# Pairing a minibinder with a universal stress protein

An exposed β-strand poses a two-part chemical problem: its backbone needs hydrogen-bonding partners in register, and the oily and charged side chains around it need neighbors of suitable shape and polarity. Here the strand belongs to a universal stress protein from Gammaproteobacteria, and the binder has 94 residues. All structures and changes in binding come from a computational model that assesses predicted interfaces, and none is measured.

Target sequence: MSYKHILVALDPSEDSNLLLEKAVMLAKVSGAELSFMSADEVYGIDHKEKFDAHKGLVDYPIKNILVGENSISERIEKAVKEEGVDLVVCYHHHDFWHALFSTAADLMKAVDVDLFVVSVPK

Starting binder: SRIITVDLLIRGKKLRNVYLEATGVSKESADNFVRDIEADDDLKITDAEFEESDDENTLRVIIESNGGEISFDLLKKIFKEIGKNFLGEDFDFQ

Predicted complex (target, then binder):
């Protein structure tokens, strides 16, 4: 795999260590730029400040932090078009194993970009 | 303690790879899992590593389909084998 710009969808209210570790590994292997975006659509919290703190947790340069009030799919489409994002790394929070496939199918319908879905059982 | 992670790579709107990491599993269970996955003509393990450590052992595998896409039926088979070999469970999907 040879990605050029990886976008990580972070929920700033969650522990993101595993997700960030995997995203950094993917970026290092590909020699890719790495950016963050908010995984939620709740607006009223200063996500920029929380994401700036996350930059200090990774040993890899962060190119951009994308925040906004658009839907997640609209933000991803914009990042693909304007920033050349070619992989989105995201986390699946709530699952029994059987729900993982349903979530992946829904994501495939919603966005037109490669996806790496990280799932951790409880 | 046993920890199992499953990551999915979706490329071109198709599920291409399943990345499994199973920590706290025996070498016997890991070997059985690999054998059972490869027994399916439609599945292929492209990389497998078993790491032994003083604390816990870890299996890491990358699974693909010989047909270029892991279908829902194939993904169900993979999860069923995870349950059987690592969790003592018989997962029922649908």

At the outset, binder V6, L8 and I10 pair through their backbones with target S119, V117 and L115, while the binder's second helix and C-terminal loop cover target W97, H98, L100 and F101. Each candidate carries swaps in the binder and is compared with the template, the best design so far.

## The first strand and its flanking loops

One would expect V6G+K13Y+F93L to bind far more weakly than the template. No reliable pose emerges. In the template, V6 touches target W97, K13 hydrogen-bonds to the backbone of target M108 and V111, and F93 meets target H98. Glycine may destabilize the strand, but the three effects cannot be separated.

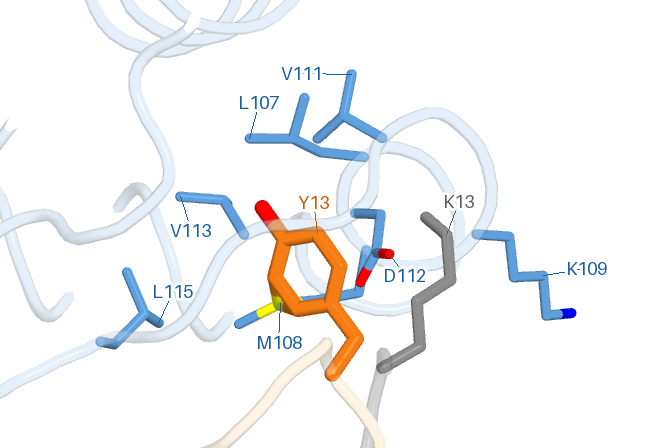
K13Y near target M108, V111 and D112, with the old side chain gray, the new one orange and target residues blue. Throughout, dashed lines are the polar contacts of just the one model drawn; some don't hold up in repeat predictions, and the text doesn't count them.

The complex bearing L9M+R11E is likely looser. The binder adopts a different pose, with M9 against target P121 instead of M1 and F116. Position 11 loses target D114, plausibly because glutamate puts like charges side by side.

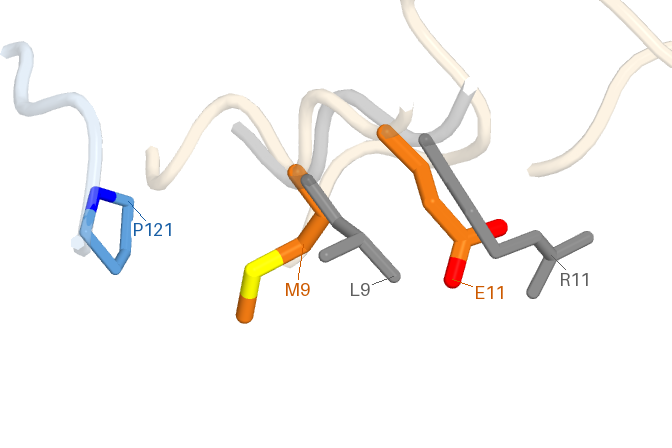
L9M+R11E and target P121, with the old binder laid onto the new pose.

With L9Q+R11Q+F91V, the binder is predicted to hold the target much less firmly. Its placement is uncertain. The swaps remove a leucine from target F116, a positive charge from beside target D114 and a ring from target W97, and any of these could matter.

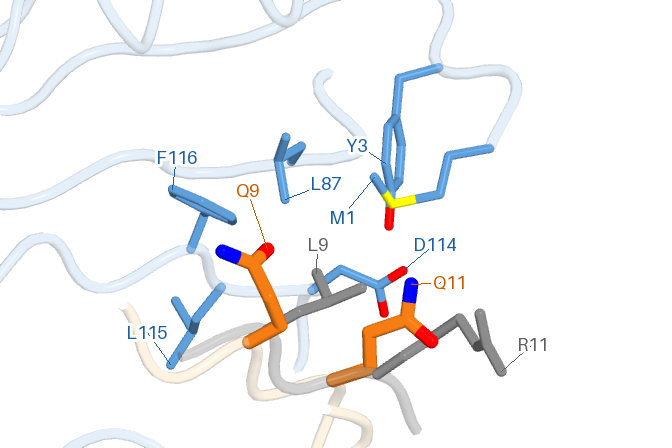
L9Q+R11Q near target D114 and F116, with the variant laid onto the earlier pose.

L8E+Y19L should bind far more weakly, and it finds no dependable pose. L8 lies against target L100 in the template, so glutamate would bring charge into oily surroundings. The binder's second strand also gives up the ring that meets target F116.

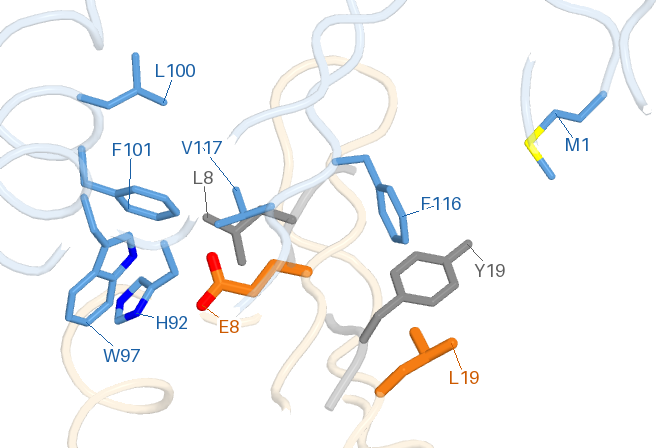
L8E+Y19L near target L100, F116 and V117.

The complex with V6L+K14L is likely much looser. L6 keeps its backbone bond to target S119 but leaves W97, and L14 makes no lasting contact. Binder L8 loses target L100, and binder K13 loses its bond to target M108. Leucine may fit position 6 less well than the strand-favoring valine.

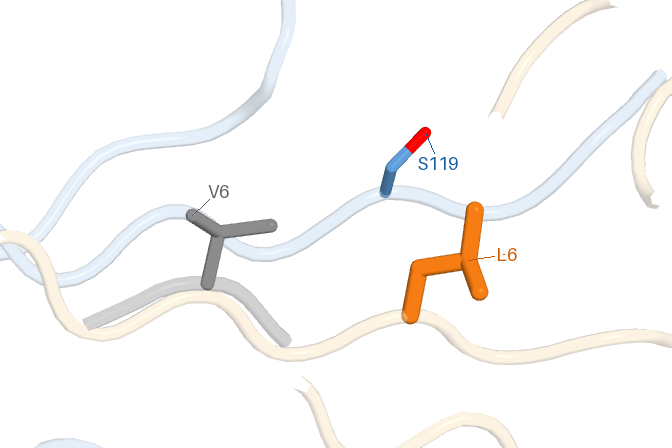
V6L beside target S119, with the old binder laid onto the new pose.

## The second helix and the strand's side chains

With F79Y+L87F, the binder is predicted to hold the target more firmly. Position 79 trades target W97 and L100 for a hydrogen bond to S119 and contact with P121, while binder I10 gains target W97 and F101. Position 87 has no steady partner before or after. Tyrosine's hydroxyl may suit this partly polar spot, though neither swap is tested alone. Both are carried forward as the new template.

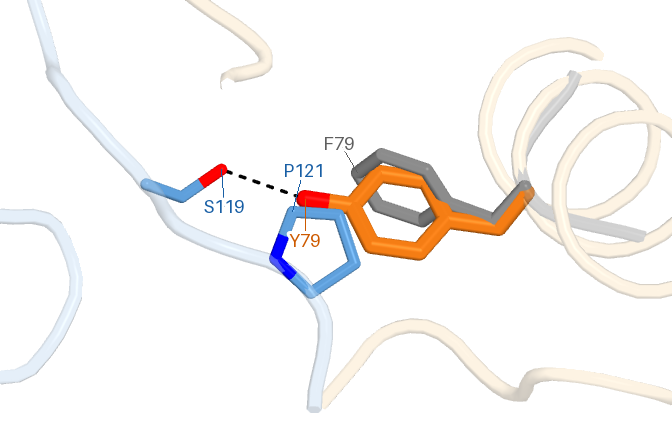
F79Y with target S119 and P121, the old binder laid onto the new pose.

One would expect D7S+I10A+E89W to bind about as tightly as this template, which is retained. The salt bridges from D7 to target K22 and from E89 to target K122 disappear. A10 keeps its backbone bond to target L115 and touches M108 in place of W97 and F101. New contacts from binder L8 and L15 to the target's helical surface may compensate.

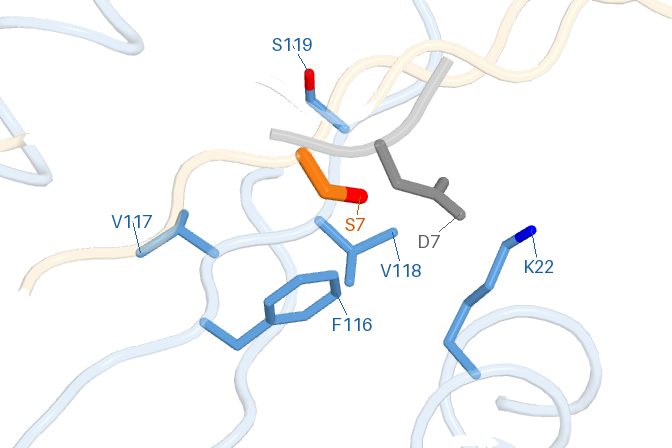
D7S near target K22, F116 and V118.

The complex carrying D7N+L9A+K13H is likely much looser. N7 keeps target F116 but loses K22 and V118, and A9 only grazes the target. H13 meets target K109 instead of bonding to the M108 backbone. Since the preceding candidate tolerates losing the K22 bridge, positions 9 and 13 are the likelier causes.

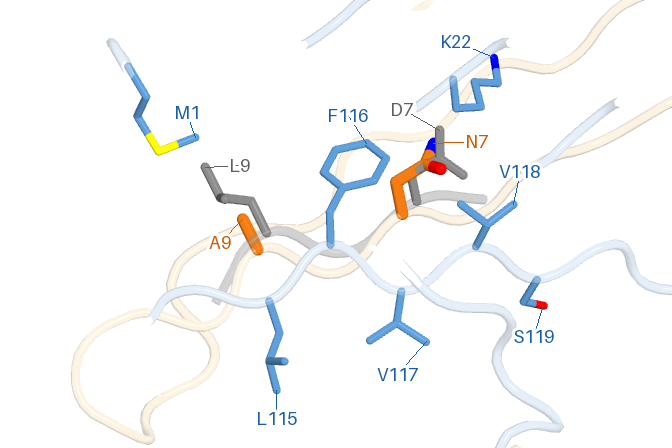
D7N+L9A near target M1, K22 and F116.

With L8F+K13A, the modelled hold is far less firm. F8 preserves the pairing with target V117 and reaches H92, while A13 cannot supply lysine's bond to target M108. Crowding by the ring or loss of that bond could outweigh a new salt bridge between binder R11 and target D114.

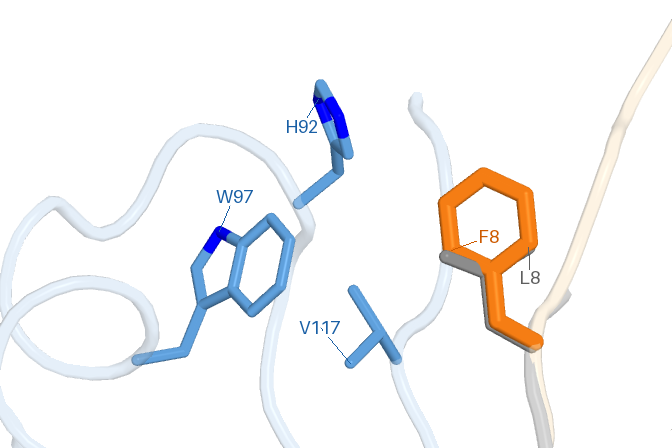
L8F among target H92, W97 and V117.

I4V+L9A+F91Y is expected to bind more weakly. V4 gains a backbone bond to target K122, but positions 4 and 91 both leave target P121, as does binder Y79. A9 retains target F116 and loses M1, suggesting that alanine covers too little of this oily patch.

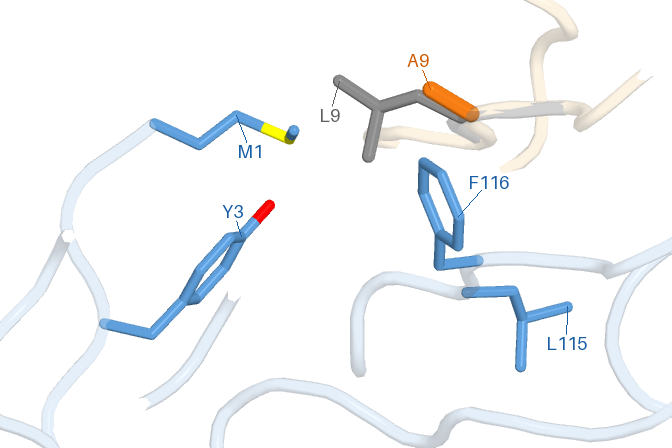
L9A near target M1 and F116.

## The strand's ends and the C-terminal loop

The complex with V6H+E89Q is likely looser. H6 adds a hydrogen bond to target S119 but leaves P121, and binder Y79 loses both partners. Q89 gives up the bridge to target K122. Histidine may be taking the place of the tyrosine, so its extra bond need not be a net gain.

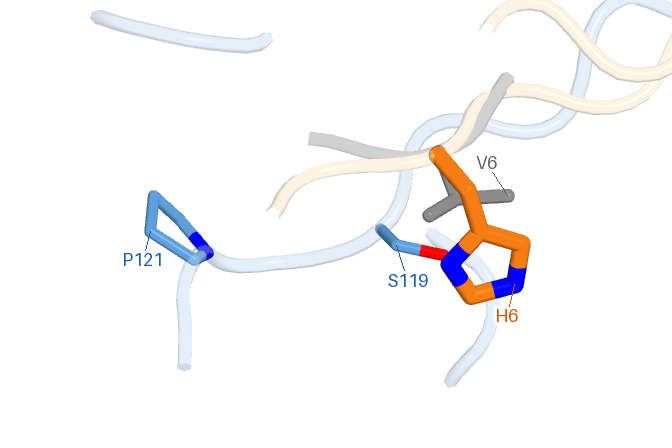
V6H beside target S119 and P121.

With I4V+E89K, the binder is predicted to hold just as firmly, and the template stands. The shorter V4 merely brushes target P121, and K89 loses target K122. Tolerance of a charge reversal suggests that this salt bridge contributes little.

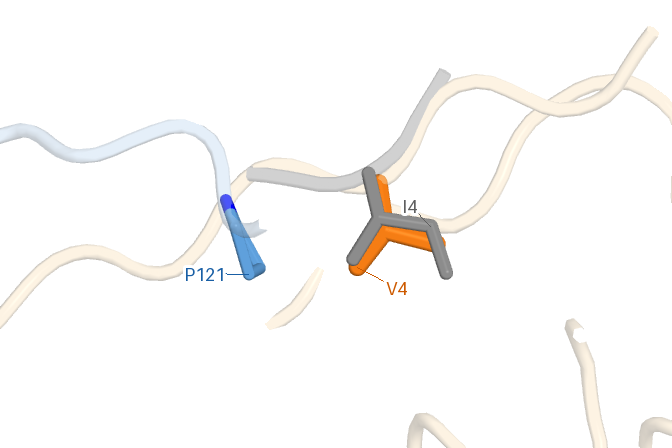
I4V beside target P121.

One would expect V6S+I10R+F93S to bind far more weakly. The model cannot place it with confidence. All three swaps make hydrophobic positions polar, removing side chains that meet target P121, W97, F101 and H92. Arginine seems especially ill suited to the oily surroundings of position 10.

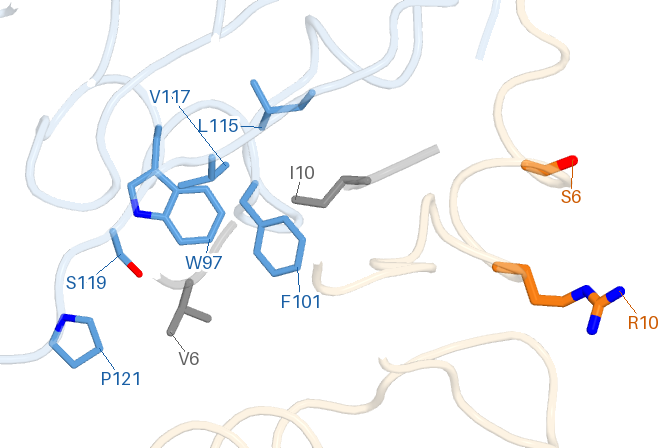
V6S+I10R near target W97, F101, L115 and S119, with the variant laid onto the earlier pose.

The complex bearing I10P+K13L is likely much looser, again without a trustworthy pose. Proline lacks the backbone NH used in strand pairing, which probably disrupts the link to target L115. Leucine also lacks lysine's amine for bonding to the backbone of target M108.

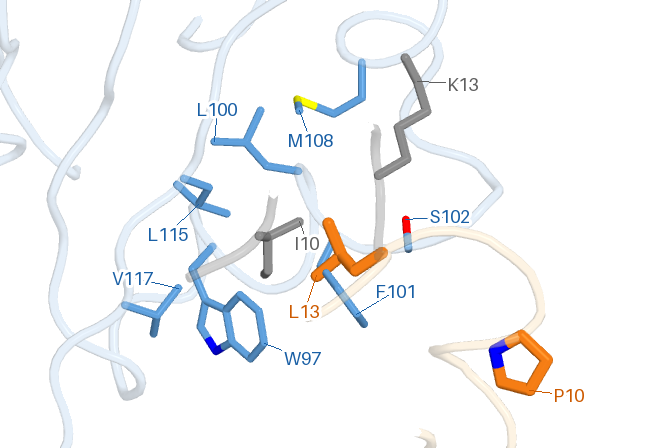
I10P+K13L near target M108 and L115, with the variant laid onto the earlier pose.

With D7Y+F91Q+F93Y, the computed hold is less firm. Y7 still touches target K22, F116 and V118, though without a salt bridge. Q91 leaves target P121 and K122, Y93 leaves target H92, and binder L9 and Y19 lose target F116. Both the bulk at position 7 and the more polar loop may contribute.

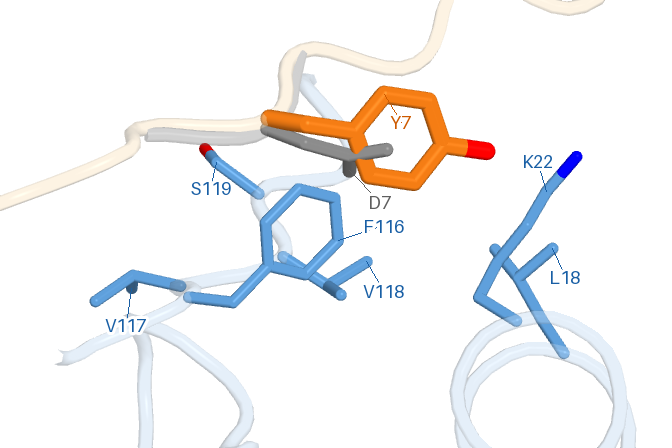
D7Y near target K22, F116 and V118.

## Where strand, helix and loops meet

L8V+K14G+F72K is expected to bind more tightly. The pose shifts, with V8 keeping its backbone bond to target V117 but shedding the side-chain contact. K72, unlike the template's phenylalanine, rests against target F101, as does binder L75. Position 14 still has no steady partner, but binder G12 gains a backbone bond to target D114. A compact valine and a more flexible loop may let the binder settle, though no swap can be credited alone. All three pass into the new template.

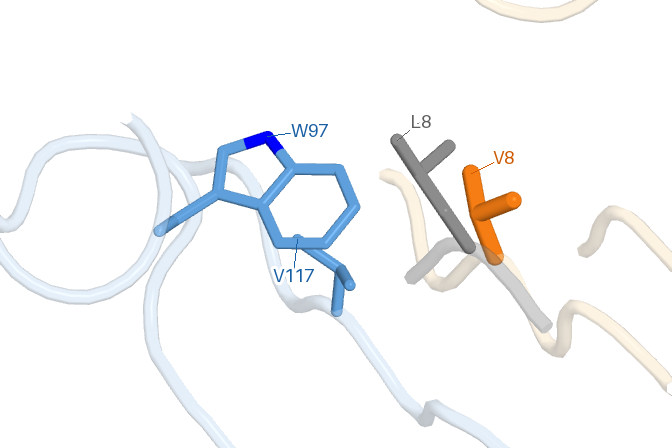
L8V near target W97 and V117.

The complex with K13Y+E89W is likely much looser than with this template. W89 exchanges target K122 for H92 and W97, and the shifted pose loses the contacts of binder G12 and K72. Y13 has no steady partner. K13 itself only skims target D112 here, so its own contacts do not explain the size of the drop.

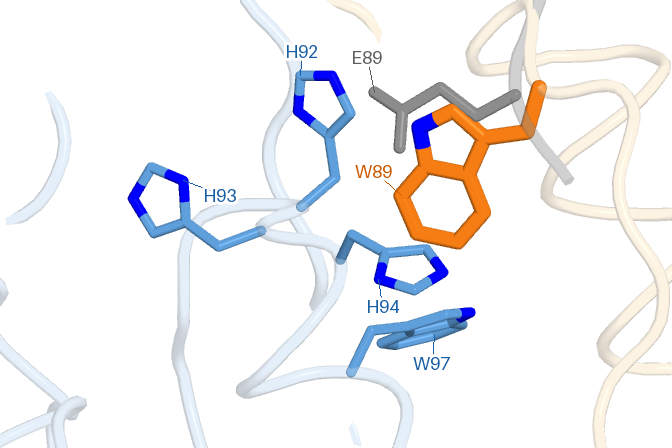
E89W near target H92 and W97, with the old binder laid onto the new pose.

With L9Y+E89N, the binder is predicted to hold far less firmly. Y9 keeps target F116 and adds M1, while N89 loses target K122 and binder I3 loses target P121. These modest changes explain the result poorly. Earlier tolerance at position 89 points tentatively to a poor fit for tyrosine.

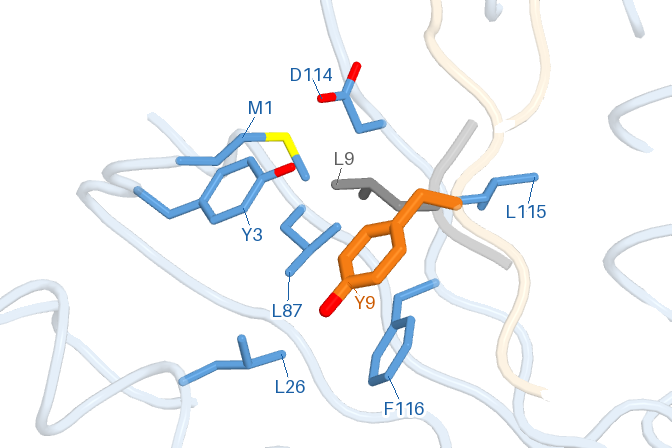
L9Y near target M1 and F116.

One would expect V8Y+F91D to bind far more weakly. Y8 remains paired with target V117 and reaches H92, which D91 no longer touches. The pose shifts, separating binder G12 from target D114 and binder K72 from target F101. As with phenylalanine, a ring at position 8 may be too bulky, although the new charge could also be responsible.

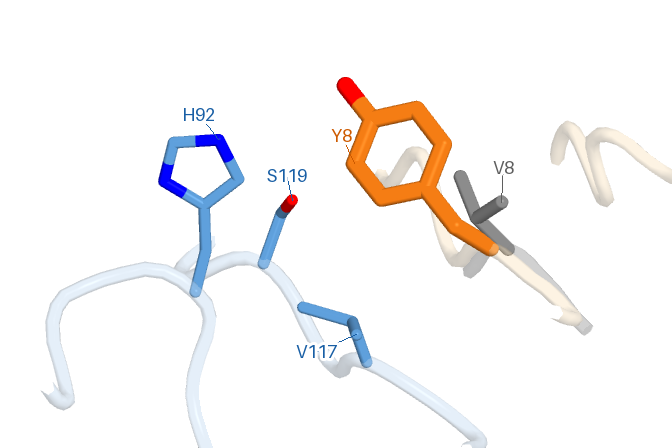
V8Y among target H92, V117 and S119.

## What this target wants

The best design combines L8V+K14G+F72K+F79Y+L87F and is predicted to bind far more tightly than the start. In its confidently modelled interface, binder Y79 now lies against target H92 and W97, and binder F87 against target S119, V120 and P121.

Final binder: SRIITVDVLIRGKGLRNVYLEATGVSKESADNFVRDIEADDDLKITDAEFEESDDENTLRVIIESNGGEISKDLLKKIYKEIGKNFFGEDFDFQ

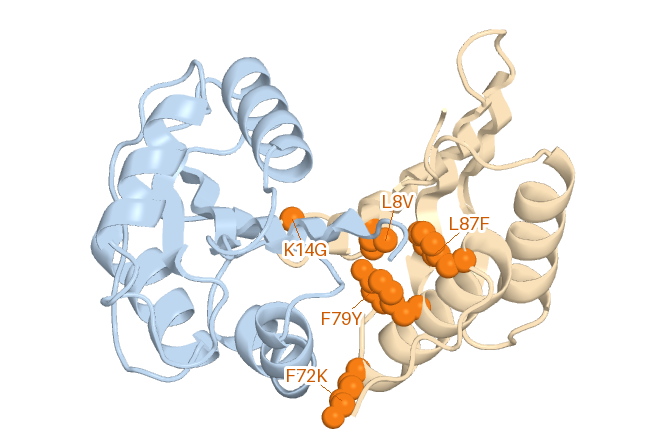
The whole final complex, with the target pale blue, the binder pale orange and side chains that differ from the start as orange spheres.

The predictions favor an intact strand, with binder positions 6, 8 and 10 paired to target S119, V117 and L115. They prefer modest aliphatic side chains along it: valine at 6 and 8, leucine at 9 against target F116, and isoleucine at 10, where alanine is tolerated in one combination. They also favor keeping binder R11 beside target D114, and K13, whose replacement always accompanies a large predicted loss.

Around the strand, the favored binder covers target H92, W97, F101 and P121 with rings at 79, 87, 91 and 93 and the aliphatic parts of K72 and L75. The salt bridges to target K22 and K122 appear dispensable. Because every candidate combines swaps, the cautions are inferences: the predictions disfavor glycine or proline in the paired strand, charge at 8 or 10, rings at 8 or 9, and replacement of the phenylalanines at 91 and 93.